A binder for this HPt domain-containing protein from Eubacteriales faces a problem of mixed chemistry. The site is a largely helical surface where methionine, phenylalanine and leucine lie among arginines, lysines and glutamates. Covering nonpolar groups is generally favorable, but taking water from their polar neighbors carries a cost unless new partners are supplied.

The target sequence is: MTTAECYALIGADYTEVLRRMGNEDRVRRFLLKFAEEPSYGLLCRSVEAGDAKEAFRAAHSIKGVCLNLGLTALYRSAGDLCEELRGGAFTDAVPGLLRRVGEDYQKTINGIRELAQA

The starting design, a 63-residue minibinder, is: MRPRTPDEEELIRLAPRLYEEQVRRHGDPREAQENLEAFLRFAFRMFGLDPEVLEALLARYFP

Here is the predicted structure of the unmutated complex.
């Protein structure tokens, strides 16, 4: 699997990210490291612990990284959750927003894992 | 002065381009700065790059 094929599986725009980063090897290196990035785990633990402030910071980190890596679906879902948490408290909307982040995160990670096996 | 690694040099060159693209796309310079910071911290952390270089780079966008 190529890096371009991985972006296609995830549903993201590889051409723009390649132009932005300058070469395929750099894009591949960042993408593989994203699978090791701890912010999604922190997000889940923070929600579980009732720590809305840490959950906000974790969602914001995911959002910013995904924007720059061109991971558009996860950028949007993490961004929506980030905005809901900005007020420093959990709302009734948070469980549904977190579920959407989890779905997008899993799709992204599955694609990256297939890239890593190639 | 310690020599920078190729990865540090590339991120220094990329950062203004990433910022300008995000401002153009989203029209919110503050959000662009925050998203760029998140990405740069991720990149420096995950590749083990020099945190002094990171902070100097961030100071250009968050004076």
């Amino acid at each position: 699997m190529t890096t371009a094929e991985c972006y296609a599986l995830i549903g993201a725009d590889y051409t723009e990210v390649l132009r932005r980063m300058g070469n395929e090897d750099r894009v591949r290196r960042f993408l593989l490291k994203f699978a090791e990035e701890p912010s999604y785990g922190l997000l889940c633990r923070s929600v579980e612990a009732g720590d809305a402030k840490e959950a906000f910071r974790a969602a914001h980190s995911i959002k910013g990284v995904c924007l720059n890596l061109g991971l558009t679906a996860l950028y949007r879902s993490a961004g929506d959750l980030c905005e809901e948490l900005r007020g420093g408290a959990f709302t009734d909307a948070v469980p549904g927003l977190l579920r959407r982040v989890g779905e997008d995160y899993q799709k992204t990670i599955n694609g990256i894992r297939e890239l890593a096996q190639a | 002065m310690r020599p920078r690694t190729p990865d540090e040099e590339e991120l220094i060159r990329l950062a203004p381009r990433l910022y300008e693209e995000q401002v153009r796309r989203h029209g919110d310079p503050r959000e662009a700065q925050e998203n760029l910071e998140a990405f740069l911290r991720f990149a420096f952390r995950m590749f083990g790059l020099d945190p002094e270089v990171l902070e100097a780079l961030l100071a250009r966008y968050f004076p």

All structures and binding effects described here are computed predictions, not laboratory measurements.

The binder meets the site with its first two helices. From helix 1, L11, L14 and L18 rest against target F30, M21 and R20, respectively. From helix 2, F39, F42 and F47 cover the region around target F30, while N35 lies over target G64 and L67. Each variant is built on and compared with the current lead, initially the starting design.

The variant L18M/F42T underperforms in silico. In the current lead, L18 touches target R20, and the ring of F42 sits among target K33, F34, E37 and V65. The variant cannot be placed on the target with confidence, so its contacts are unknown. Replacing a broad aromatic face with small, polar threonine is a plausible cause, although the methionine may contribute.

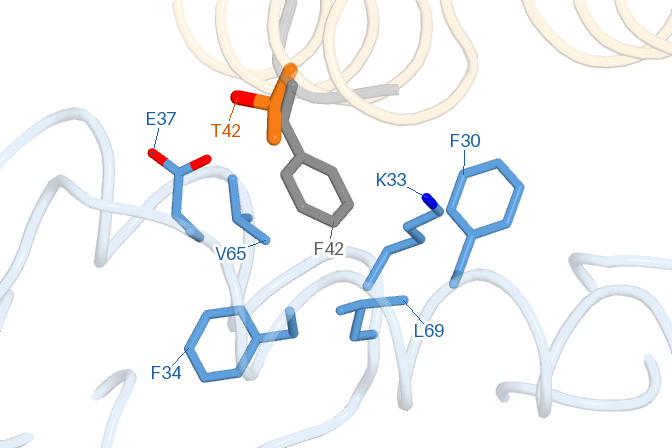
Binder swap F42T, with the old side chain gray, the new one orange, and target F30, K33, F34, E37, V65 and L69 blue. Each close-up shows one of several predicted models, with close polar atoms joined by dashes; the discussion ignores those that don't recur across predictions.

L11M/E31A scores level with the current lead and is not kept. Methionine takes over leucine's contact with target F30. In helix 2, alanine gives up the salt bridge to target K63, and binder N35 also loses its backbone hydrogen bond to target N68. The salt bridge appears dispensable, as ion pairs competing with water often are.

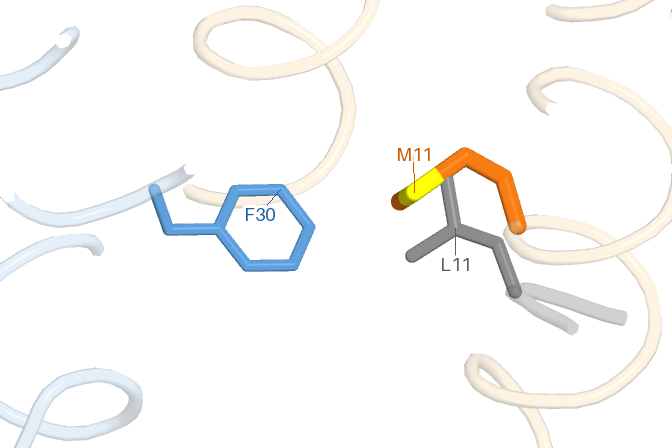
Binder swap L11M beside target F30.

For L14S/Q22M, the predicted effect is negative. Both swaps lie in helix 1. Serine loses leucine's contact with target M21, while methionine stays against target L67 but cannot reproduce glutamine's hydrogen bond to target N68. A new hydrogen bond from binder R17 to the backbone of target R20 apparently does not compensate. Either loss could be responsible.

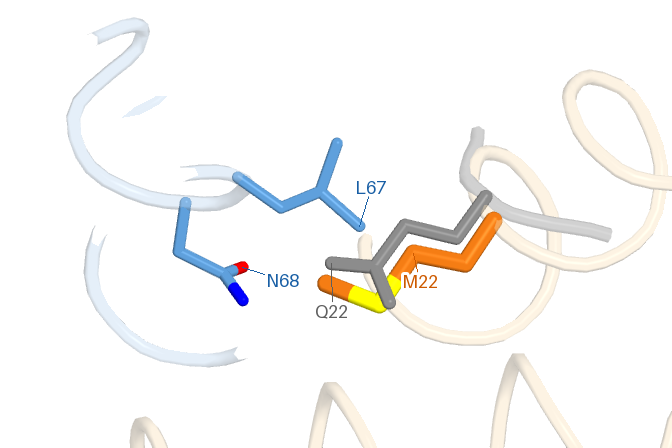
Binder swap Q22M with target L67 and N68.

R25Y/L36V leaves predicted binding about unchanged and is set aside. Binder R25, in helix 1, pairs with target E16 but also lies near the positive charges of target R19 and R20. Tyrosine makes no lasting contact, so attraction and repulsion disappear together and may cancel. Binder position 36 only grazes target N68 with either side chain.

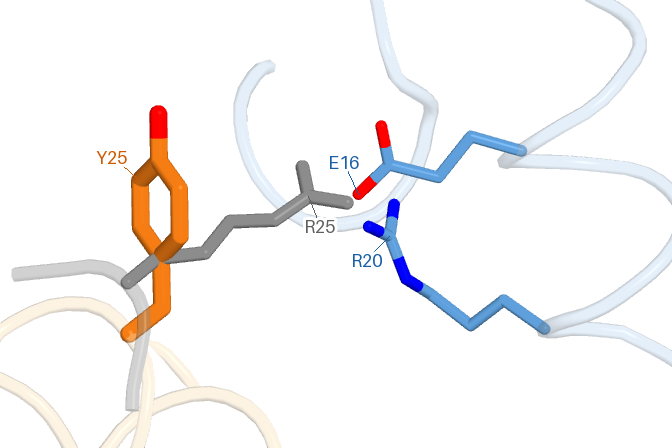
Binder swap R25Y near target E16 and R20.

A38Q/R45H is neutral in silico, so the current lead stays. Where A38 of helix 2 touches only target G64, glutamine also reaches target H60 and S61. Histidine, mostly uncharged at neutral pH, drops arginine's salt bridge to target E37. The gain may offset the loss, or neither may matter much.

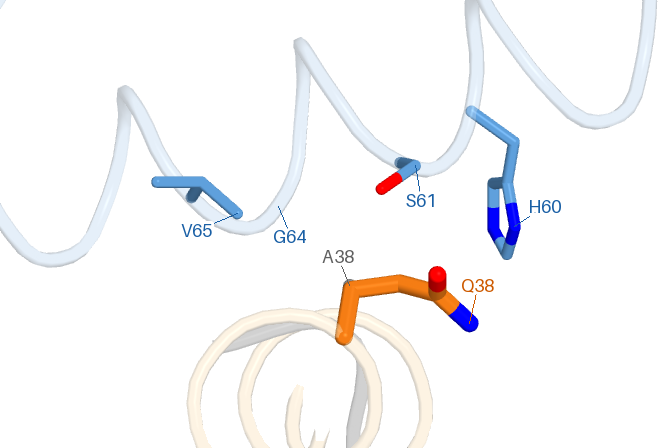
Binder swap A38Q with target H60, S61, G64 and V65.

E10A/F39V is predicted to destabilize the complex. Binder F39 spans target M21, F30, N68 and L69, of which valine retains only N68. Alanine withdraws almost entirely from target R26, and binder L14 loses target M21. The likeliest reading is that valine leaves a largely hydrophobic patch underfilled, though the swaps are not separated.

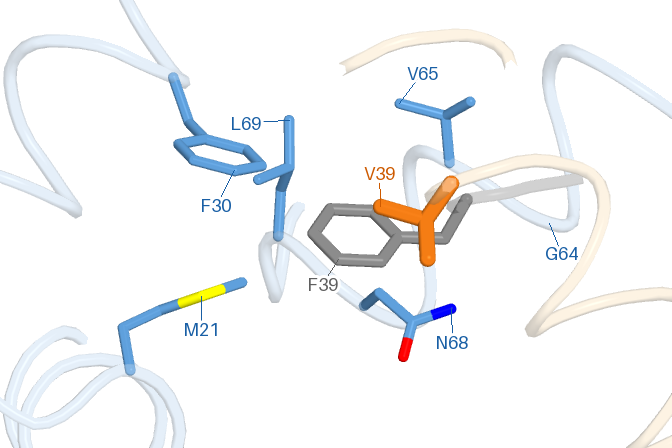
Binder swap F39V among target M21, F30, G64, V65, N68 and L69.

E10G/F47K scores below the current lead. The ring of F47 lies against target R29, F30 and K33; lysine still touches F30 but brings a positive charge close to R29. Glycine scarcely reaches target R26 and is a poor helix former. Binder R45 and M46 also lose target E37. Repulsion, reduced packing and a looser helix could all play a part.

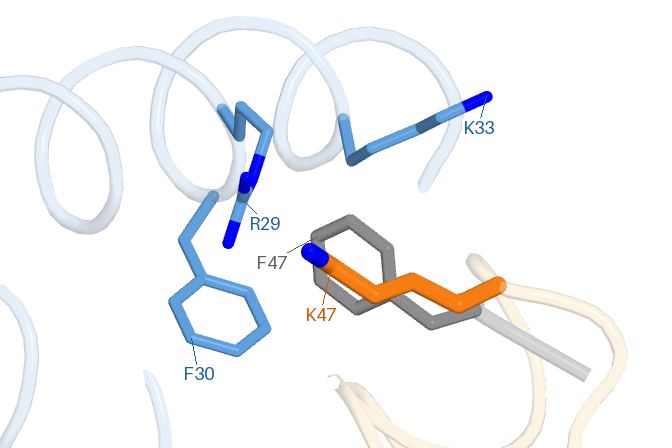
Binder swap F47K with target R29, F30 and K33.

With R17Y/R45K, the prediction hardly moves, and neither swap is retained. Binder R17, in helix 1, only brushes target R19, and tyrosine finds no regular partner. Lysine keeps the charge at position 45 but trades the salt bridge with target E37 for a glancing contact with target P38. Once again, that bridge seems to contribute little.

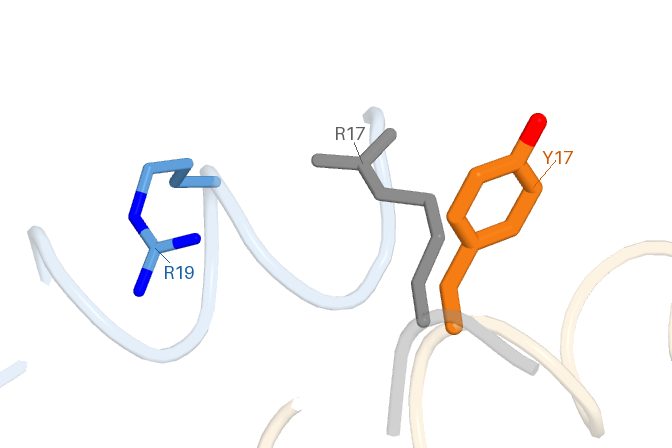
Binder swap R17Y near target R19.

E10A/L14P is expected to be a weaker binder. Alanine here maintains the contact with target R26, whereas proline leaves target M21 and merely skims R20. Proline also lacks the amide hydrogen used in helical hydrogen bonding. Together with the serine variant, this suggests that position 14 benefits from a nonpolar side chain able to reach target M21.

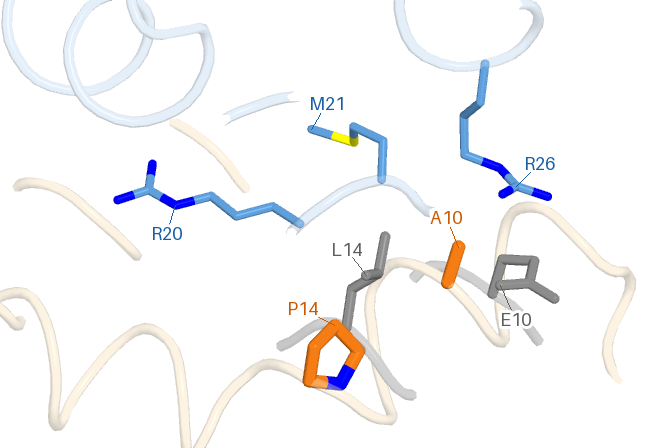
Binder swaps E10A/L14P with target R20, M21 and R26.

Q22N/N35M outperforms the current lead in silico by a wide margin and replaces it. The shorter amide at position 22 keeps the contact with target L67 and the hydrogen bond to N68, and adds a hydrogen bond to target R20. Methionine extends the coverage of position 35 from target G64 and L67 to H60 and K63, preserving the backbone hydrogen bond to N68.

Since glycine has no side chain, target G64 leaves an open stretch of helix that a flexible, nonpolar methionine plausibly suits. Nearby, binder R25 gains contact with target L67, binder H26 hydrogen-bonds to target Y75, and binder E21 loses both its salt bridge to target R20 and its closeness to like-charged E16. The credit belongs to the swaps jointly.

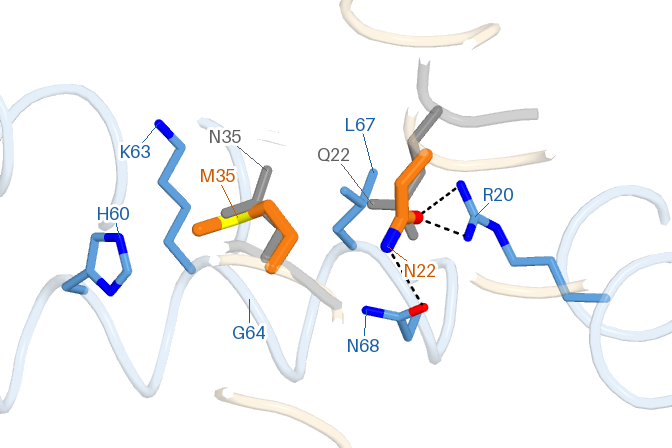
Binder swaps Q22N/N35M with target R20, H60, K63, G64, L67 and N68.

R25N/M35T scores below this new lead. Threonine holds target G64 and L67 but no longer reaches H60 or K63, much like the original asparagine, which supports the idea that length matters at position 35. At position 25, asparagine stays on target L67 but forfeits the salt bridge to E16, a bridge lost earlier without evident cost.

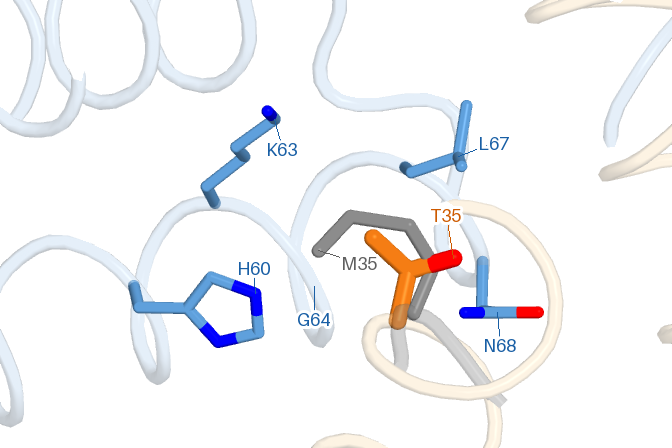
Binder swap M35T with target H60, K63, G64, L67 and N68.

E21A/H26L is predicted to stabilize the complex and becomes the current lead. Both swaps make helix 1 less polar. Alanine remains against target R20 while giving up glutamate's salt bridge to target R19. Leucine exchanges histidine's hydrogen bond to target Y75 for nonpolar contact with target L67. Binder L18 now reaches target M21, and binder R25 parts from target E16. Hydrophobic packing here seems worth more than the polar links surrendered, though neither swap is tested alone.

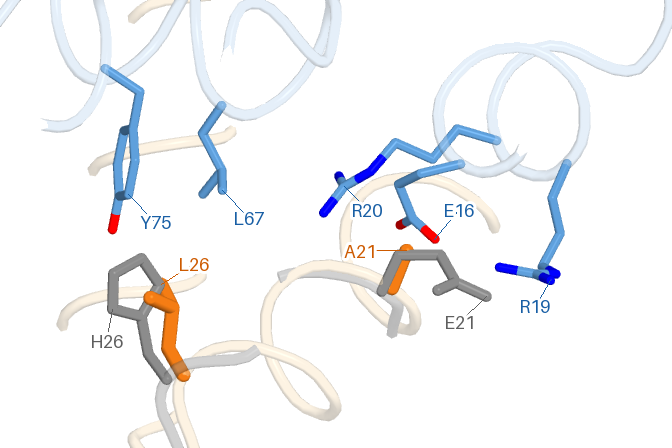
Binder swaps E21A/H26L with target E16, R19, R20, L67 and Y75.

R2S/M46A scores on a par with the current lead and is not carried forward. Position 2 lies in a loop and has no persistent target contact either way. In helix 2, alanine keeps methionine's contact with target K33 but releases E36 and E37, suggesting that covering this acidic stretch adds little.

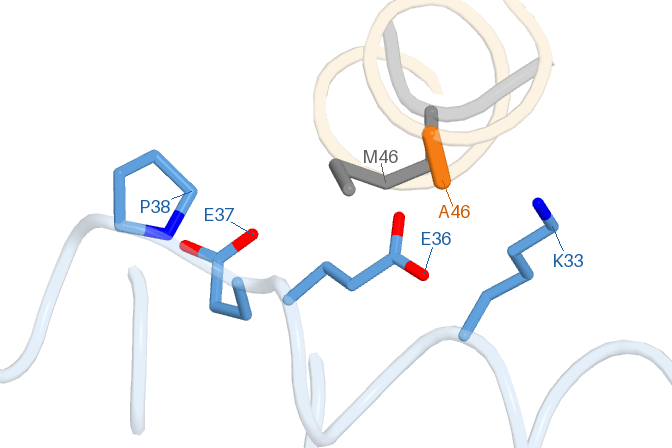
Binder swap M46A with target K33, E36, E37 and P38.

The predicted effect of R25E/V53R is negative. Position 25 stays against target L67, but reversing its charge exchanges one like-charged neighbor, target R20, for another, target E16. Repulsion from E16 may be the costlier. Position 53, in helix 3, does not engage the target before or after, so the contacts cannot explain any share it has.

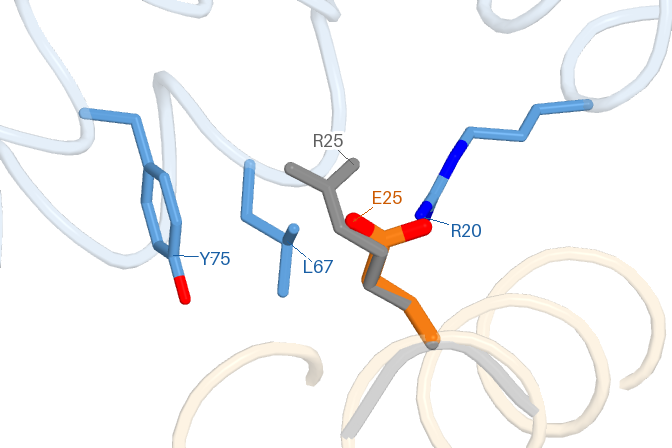
Binder swap R25E with target R20, L67 and Y75.

L18K/A38V scores far below the current lead. Leucine lies against target R20 and M21; lysine instead puts a positive charge near R20 and turns to target N68, hydrogen-bonding to its backbone. Binder N22 meanwhile loses its hold on target L67 and N68. Valine adds contact with target S61 beside G64. Because position 38 earlier accommodates glutamine, lysine is the stronger suspect, although a branched valine could fit poorly where glutamine does not.

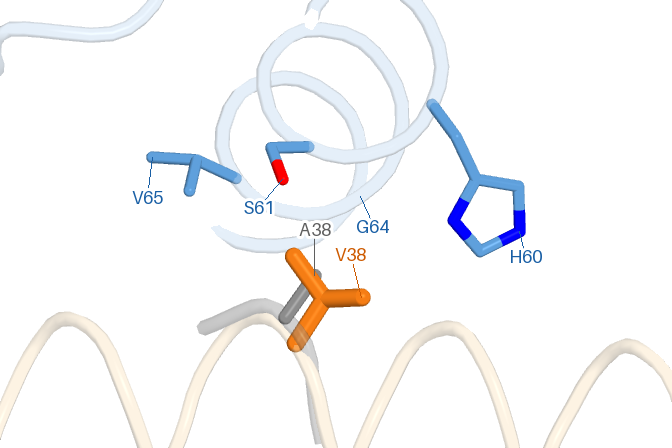
Binder swap A38V with target H60, S61, G64 and V65.

L18T/A21V underperforms in silico. Valine preserves alanine's contact with target R20, but threonine loses target M21 and makes only marginal contact with R20 and N68. Binder N22 slips off target L67 and binder E10 loses a salt bridge to target R29, while binder R25 regains target E16. Lost packing at position 18 is a reasonable explanation.

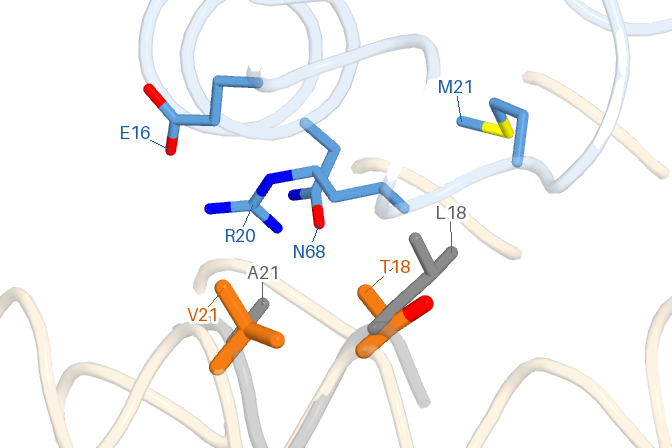
Binder swaps L18T/A21V with target E16, R20, M21 and N68.

The best design overall carries E21A/Q22N/H26L/N35M. Its interface is modelled with confidence, and it is expected to be a much stronger binder than the starting design.

Its sequence is: MRPRTPDEEELIRLAPRLYEANVRRLGDPREAQEMLEAFLRFAFRMFGLDPEVLEALLARYFP

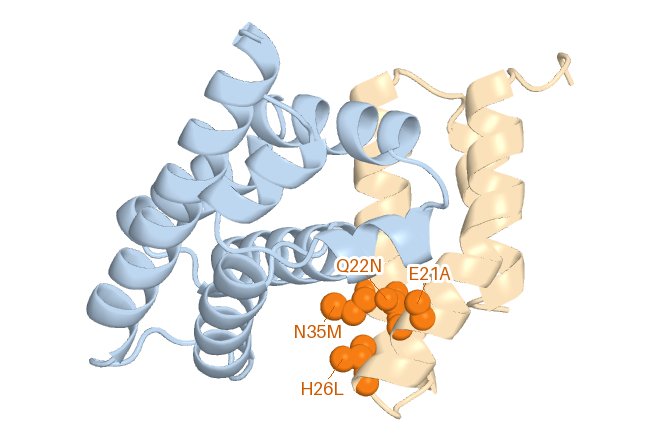
The whole final complex, with the target pale blue, the binder pale orange and the side chains of E21A/Q22N/H26L/N35M as orange spheres.

The predictions favor a binder that lays a broad nonpolar face across target M21, F30, G64 and L67 while supplying hydrogen bonds to target N68. Since the swaps come in pairs, the preferences of single positions remain inferences.

On binder helix 1, the favored pattern is leucine at 14 and 18 against target M21, a short amide at 22 linking target R20 and N68, and alanine at 21 together with leucine at 26, which covers target L67. On helix 2, it is a long, flexible nonpolar side chain at 35 reaching target H60 and K63, with aromatic rings at 39, 42 and 47 around target F30 and F34. There is more latitude at binder positions 17, 31, 45 and 46, and the salt bridges to target E16, E37 and K63 appear optional.

The predictions disfavor shrinking the leucines at 14 and 18 or the aromatic rings, and putting proline or glycine into helix 1. They also argue against introducing like charges: lysine at binder position 18 beside target R20, lysine at 47 beside target R29, or glutamate at 25 beside target E16.